The target is the bacterial 3-hydroxyacyl-[acyl-carrier-protein] dehydratase FabZ.

Target sequence: MLDVKQIQKLLPHRYPFLLVDRVLEVTADSITAIKNVTVNEEFFNGHFPNQPIMPGVLQIEALAQVAGIYALSQPAAPQDVTTLFAGVDGVKWKKPVLPGDQLKLTVKIVKMRNPLIICQGTASVNEETVCEVAEMKMMILKQP

Starting nanobody, numbered sequentially along the chain: EVQLVESGGGLVQAGGSLRLSCVASGITEPSPLMAWYRQPPGNERDWVATILHDSPFLADSVKGRFTVSRDNAKNTLYLQMNSLEPEDTATYYCWDIKYDIWGQGTLVTVSS

In silico complex, binder last:
């Protein structure tokens, strides 16, 4: 289990773009984390006035950050990195995510081939899938 | 059937230059990401360079000396290697993310 201070030692993301509150479990090929979606999220200011709905693209971003935590927690992981999406495939959103929801973010690592990570992602609320990503490809690059 | 064929390797003196080519055949559209890796004798494959769409990315060990590019009309990925050092001696492999395939490799030997 990792708290927010430990996550911040691994990921460079900060408010308002850090979207992972706690890591619950890391296995050999998976990682599970949570994001509490509160009324105070900065993105609700614009998405949407009088109808707060978490943007679906930020659910993909949250899953990508969880994948980054897995990669950066590995032995010999680089420091001072930048992350880039190389591709995202098979994204489905099944329910809106609202203030008060807790996202459970599960990422399964399919392949790691430095600097590339290929993985699958699922976000759920109360054990019901709200977002799934069949494949995420990300590059983890050392900053100049 | 999709195939990658590397060429352009050979023996070169330290400080010299080589240009590697990787020709992709059997493709219907350019891959979003192609990369160069190298395997020094007795070691694992190391990342050298990636091109993501039109954006090049290079490993720290080759920055400033190597450049990566591609010509989508010719389905060819290039690696321009300048200021070669003996540590650059390796078999160089081309990799395509879309099909998850490797070429057979081309040997680069840099002598002192």

All structures and binding outcomes here are computed predictions, and none has been measured.

Round 1 changes the binder's leucine 52 to phenylalanine and tryptophan 95 to tyrosine, and the pair ranks lower than the starting design. Leu52 in CDR2 originally rests on the target's Ala86, and Trp95 in CDR3 lies against its Arg113 and Leu116. The variant cannot be placed reliably on FabZ, and either change could be responsible.

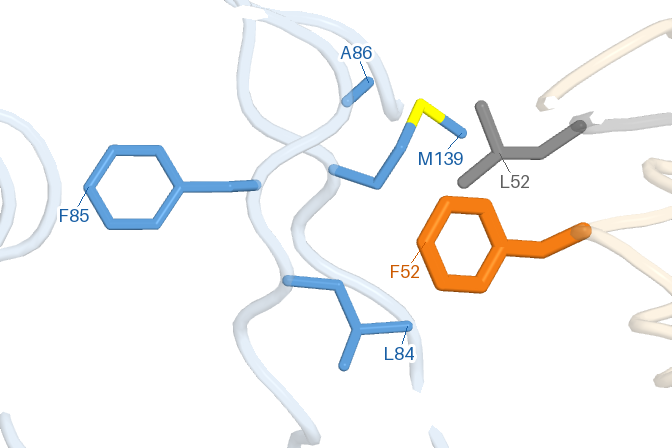
Leucine 52 to phenylalanine near target Phe85, Ala86 and Met139, with the old side chain gray, the new one orange and target residues blue. Only one of the repeated predictions is pictured each time, with dashes for its possible hydrogen bonds; some don't hold up in repeat predictions, and the text doesn't count them.

Round 2 takes threonine 50 to serine, which is expected to hurt. This CDR2 threonine touches the target's Met139. Serine keeps the hydroxyl but lacks the methyl, so lost nonpolar contact is a plausible cause, though the variant's binding position is uncertain.

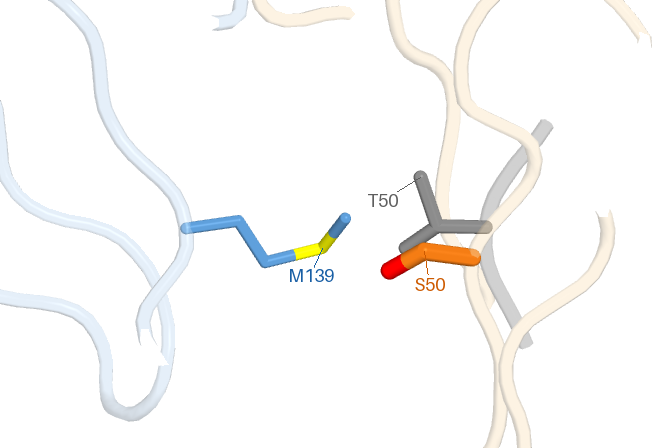
Threonine 50 to serine beside target Met139.

In round 3, phenylalanine 57 to glutamine gives weaker predicted binding. The CDR2 ring covers the target's Leu84, Met139 and Leu141. No dependable model of the new complex emerges, but a flexible polar amide is probably a poor substitute on such a greasy patch.

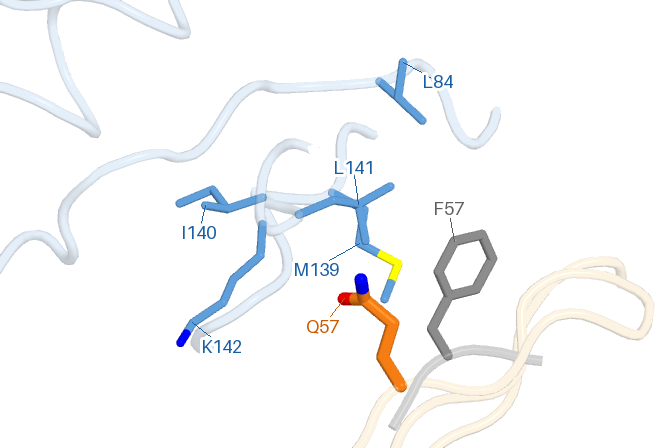
Phenylalanine 57 to glutamine near target Leu84, Met139 and Leu141.

Round 4 combines threonine 50 to arginine with leucine 52 to valine and is predicted to be deleterious. A long, charged side chain replaces the one touching target Met139, while the one reaching target Ala86 gets shorter. Either might be costly, and the new contacts are unresolved.

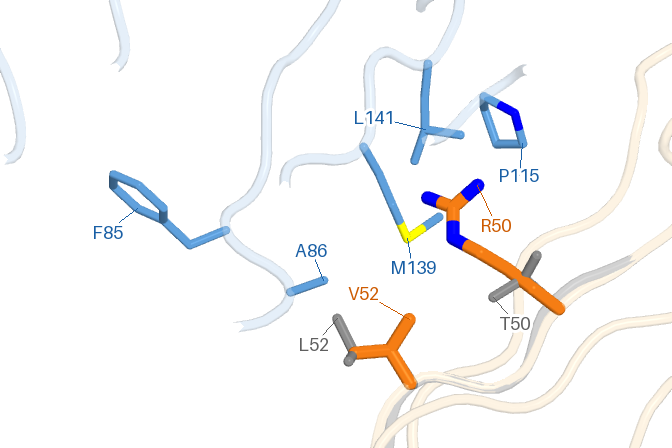
Threonine 50 to arginine and leucine 52 to valine, laid onto the earlier pose near target Ala86 and Met139.

Round 5, leucine 33 to proline plus aspartate 100 to glycine, ranks lower. Leu33 in CDR1 contacts target Met139, and Asp100 in CDR3 forms salt bridges with target Lys111 and Arg113. Glycine cannot make those bridges, and proline may distort the backbone, but the modelled complex is too uncertain to show either effect.

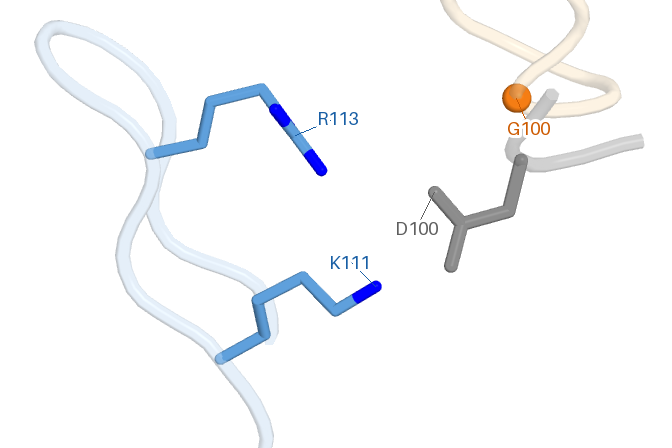
Aspartate 100 to glycine near target Lys111 and Arg113.

Round 6 changes leucine 33 to aspartate, and predicted affinity is higher. Position 33 trades its contact with target Met139 for a salt bridge to target Lys137, while the binder's framework Trp47 picks up Met139. The new charge pair apparently outweighs three losses: binder Phe57 leaves Leu84, binder Ile97 leaves Lys137, and binder Asp60 loses its salt bridge to Lys142. The Asp33 design becomes the incumbent.

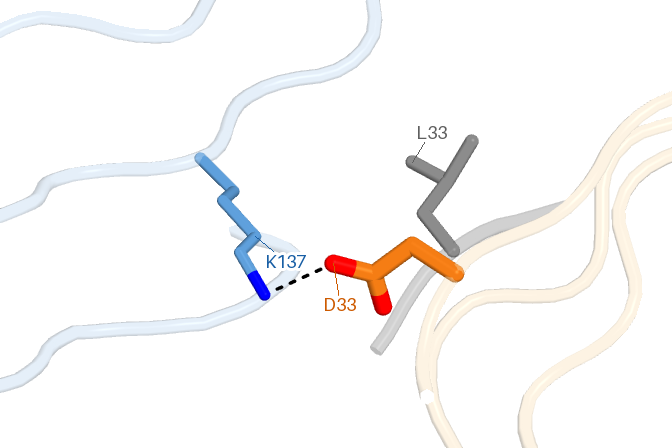
Leucine 33 to aspartate beside target Lys137, with the old binder laid onto the new pose.

Round 7 pairs phenylalanine 57 to isoleucine with lysine 98 to tryptophan, and predicted binding is much weaker. Phe57 sits on target Met139, whereas Lys98 in CDR3 has no consistent partner. Losing the flat ring is one suspect, but the added tryptophan could also matter, and the variant has no well-defined binding position.

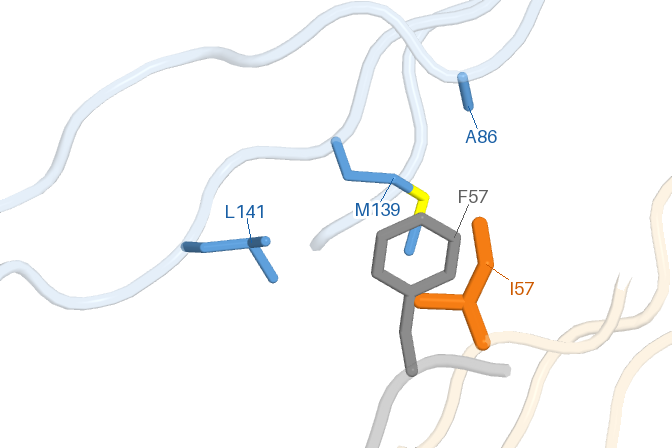
Phenylalanine 57 to isoleucine near target Ala86, Met139 and Leu141.

In round 8, aspartate 100 to tyrosine is expected to hurt badly. The incumbent's Asp100 forms a salt bridge with target Arg113, which a neutral ring cannot reproduce. The new arrangement is unclear, but this single change suggests that the site needs a compact negative charge.

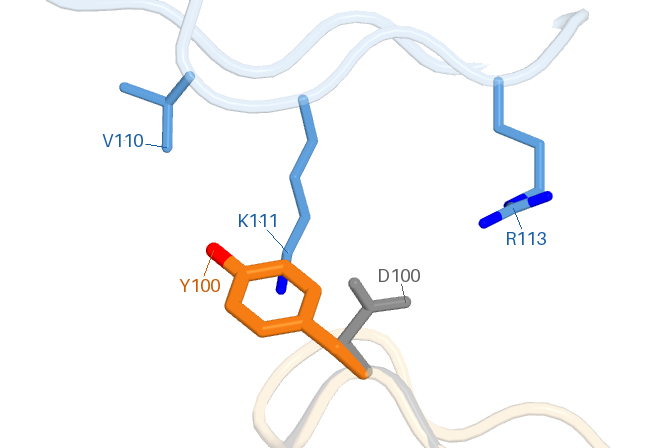
Aspartate 100 to tyrosine, laid onto the earlier pose near target Lys111 and Arg113.

Round 9 trims leucine 52 to alanine and ranks lower. In the incumbent, Leu52 lies against target Leu116 and Met139, while alanine only grazes Ala86. The binder's neighboring His53 gains contact with target Gly87 and Lys137, including a hydrogen bond to the lysine, but that seems insufficient to replace the hydrophobic packing.

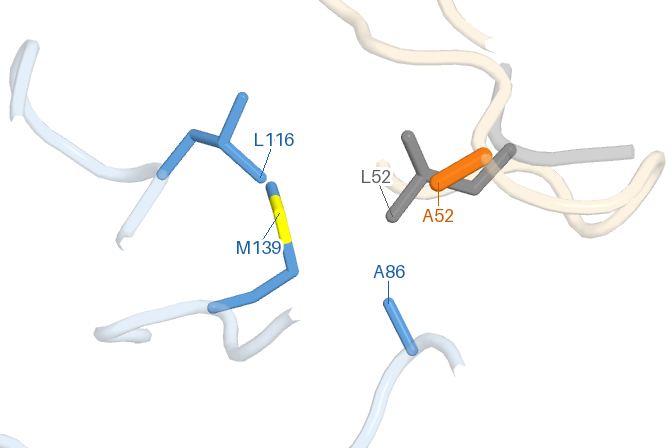
Leucine 52 to alanine near target Ala86, Leu116 and Met139.

Round 10 changes histidine 53 to glutamate and phenylalanine 57 to tyrosine, and together they are predicted to be beneficial. His53 only brushes target Lys137, and Glu53 finds no steady partner. Tyr57 rests on target Met139 just as phenylalanine does. The contacts do not explain the gain, but both changes enter the incumbent.

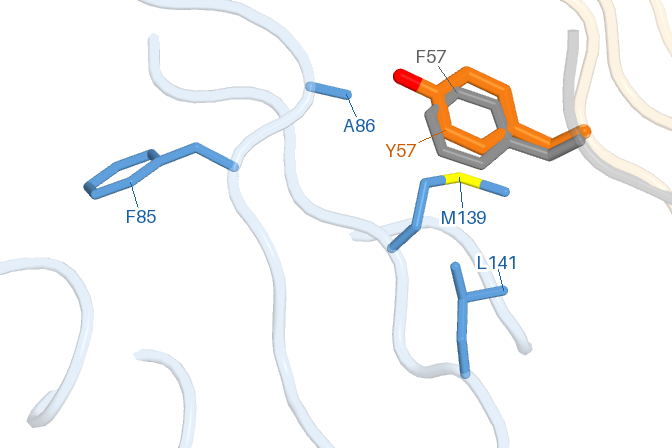
Phenylalanine 57 to tyrosine near target Phe85, Ala86, Met139 and Leu141.

With tyrosine 57 to leucine in round 11, predicted affinity is far lower. Leucine still reaches target Met139, but binder Leu52 loses contact with target Leu116. Hydrophobicity alone appears inadequate here, perhaps because the broad ring also helps hold CDR2 in place.

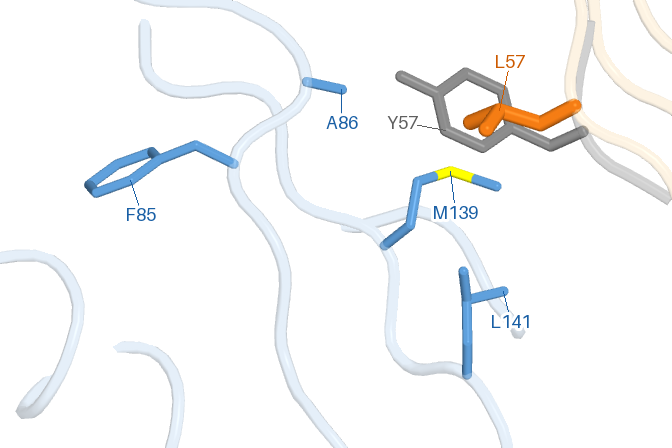
Tyrosine 57 to leucine near target Ala86, Met139 and Leu141.

Round 12 makes two changes, aspartate 33 to arginine and tyrosine 57 to leucine, and ranks far lower. Arginine puts a positive charge where the binder had paired with target Lys137, and the ring over target Met139 is gone. The complex cannot be modelled with confidence. Since Leu57 is already very costly alone, arginine's share is unknown.

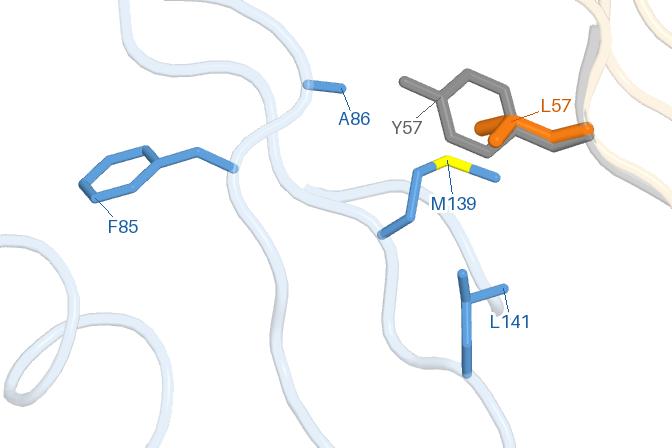
Tyrosine 57 to leucine, laid onto the earlier pose near target Met139 and Leu141.

Round 13 takes serine 31 to aspartate and serine 55 to arginine, and predicted binding is stronger. Neither serine has a regular target contact. Asp31 in CDR1 has none either, and Arg55 in CDR2 just skims target Phe85. Elsewhere, binder Leu52 gains target Ala86 and Lys137, and binder Glu53 settles against Lys137, although binder Ile97 loses side-chain packing with Lys111. The benefit may be indirect, through a better-seated CDR2. Both changes are kept, with neither credited alone.

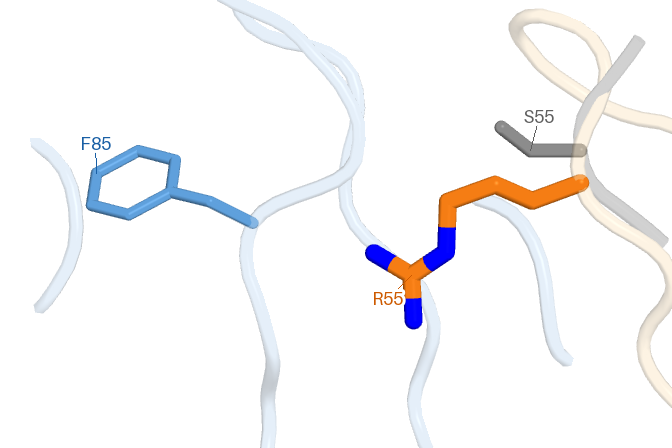
Serine 55 to arginine beside target Phe85.

Round 14, leucine 52 to tryptophan with isoleucine 97 to leucine, is predicted to be strongly deleterious. Trp52 keeps leucine's contacts with target Ala86, Leu116, Lys137 and Met139 and adds Ile118 and Met138. Ile97 has a backbone hydrogen bond to target Lys111 and touches Leu116, whereas Leu97 leans on Lys111 and Ile118. Binder Asp100 gains a salt bridge to Lys111, while binder Tyr57 loses Leu141. The extra contacts may come at the price of a poorer overall fit.

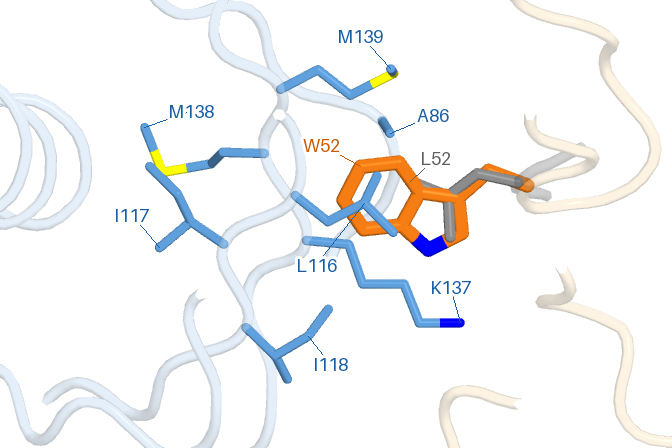
Leucine 52 to tryptophan among target Ala86, Leu116, Ile118, Lys137, Met138 and Met139.

In round 15, aspartate 33 to methionine and tyrosine 57 to tryptophan rank much lower. Met33 touches target Leu116 and Lys137 but cannot form the salt bridge. Trp57 keeps target Met139 and exchanges Leu141 for Ala86, while binder Leu52 comes away from Leu116, Lys137 and Met139. The missing charge, the larger ring or both could be responsible.

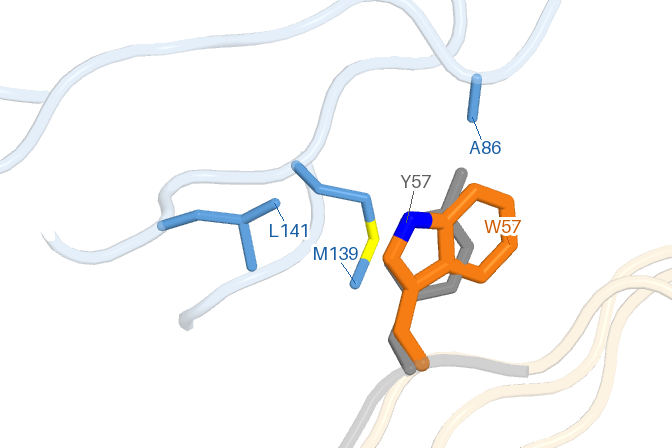
Tyrosine 57 to tryptophan near target Ala86, Met139 and Leu141.

Round 16 changes arginine 55 to glutamate and aspartate 100 to tryptophan, and is expected to hurt severely. It reverses a charge at the edge of target Phe85 and removes the acid that pairs with target Arg113. The variant has no trustworthy placement. The result resembles that of Tyr100, though Glu55 may contribute.

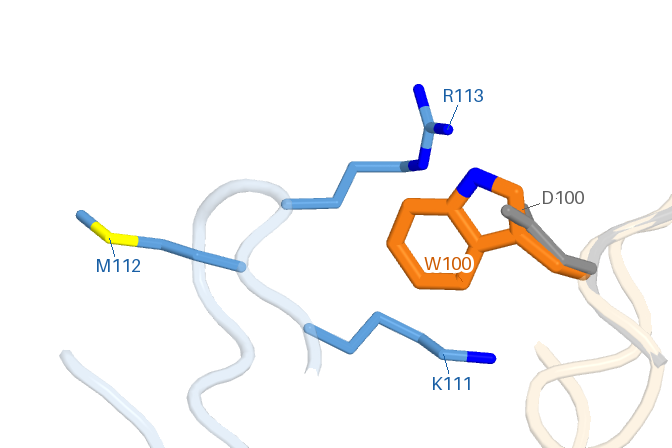
Aspartate 100 to tryptophan, laid onto the earlier pose near target Lys111 and Arg113.

Round 17 returns tyrosine 57 to phenylalanine, and predicted affinity is lower. Both rings cover target Met139 and Leu141, but with phenylalanine, binder Leu52 loses Ala86, Leu116 and Lys137. The hydroxyl seems to help seat the loop, although no hydrogen bond to the target explains how. This suggests that tyrosine contributed to the gain in round 10.

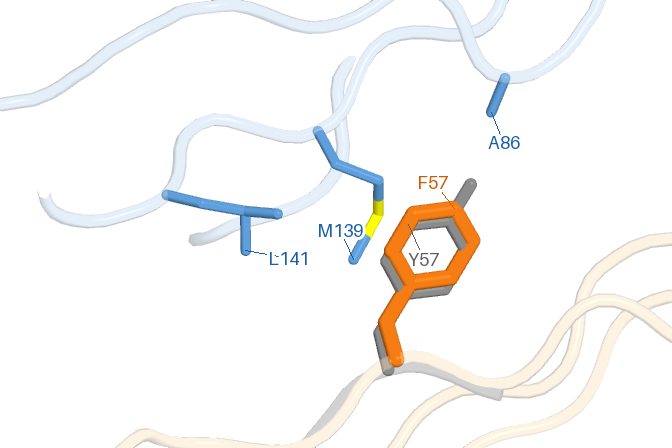
Tyrosine 57 to phenylalanine near target Ala86, Met139 and Leu141.

The best design overall is the incumbent from round 13, carrying Asp31, Asp33, Glu53, Arg55 and Tyr57. It ranks far above the start, and its interface is predicted with confidence.

Final sequence: EVQLVESGGGLVQAGGSLRLSCVASGITEPDPDMAWYRQPPGNERDWVATILEDRPYLADSVKGRFTVSRDNAKNTLYLQMNSLEPEDTATYYCWDIKYDIWGQGTLVTVSS

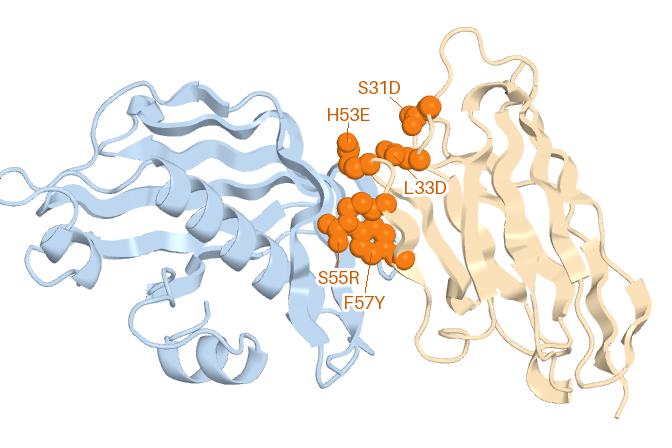
The final complex, with the target pale blue, the binder pale orange and side chains that differ from the start as orange spheres.

Against FabZ, the predictions favor a close-fitting hydrophobic center flanked by acids. The binder's Trp47, Thr50, Leu52 and Tyr57 gather around target Met139 and reach Ala86, Pro115, Leu116 and Leu141. Threonine is preferred to serine at 50, leucine is the best residue tried at 52, and tyrosine is the best at 57.

For the target's basic residues, the predictions favor binder Asp33 opposite Lys137 and binder Asp100 opposite Arg113. Binder Glu53 also pairs with Lys137 in the final model, though it lies close to the like-charged target Asp89. Like Asp31 and Arg55, it is never tested alone. The binder's Tyr37, Trp95 and Trp102 surround Arg113, with Tyr37 hydrogen bonding to the target backbone at Arg113 and Asn114, and binder Ile97 makes a backbone hydrogen bond to Lys111. These roles rest mainly on the modelled structure.

The predictions argue against giving up the acid at 33 or 100, shrinking 50 or 52, and replacing the ring at 57 with an aliphatic or flexible polar side chain. They also give no support to adding bulk for its own sake, since every variant that introduces a tryptophan ranks far lower, albeit always alongside another change.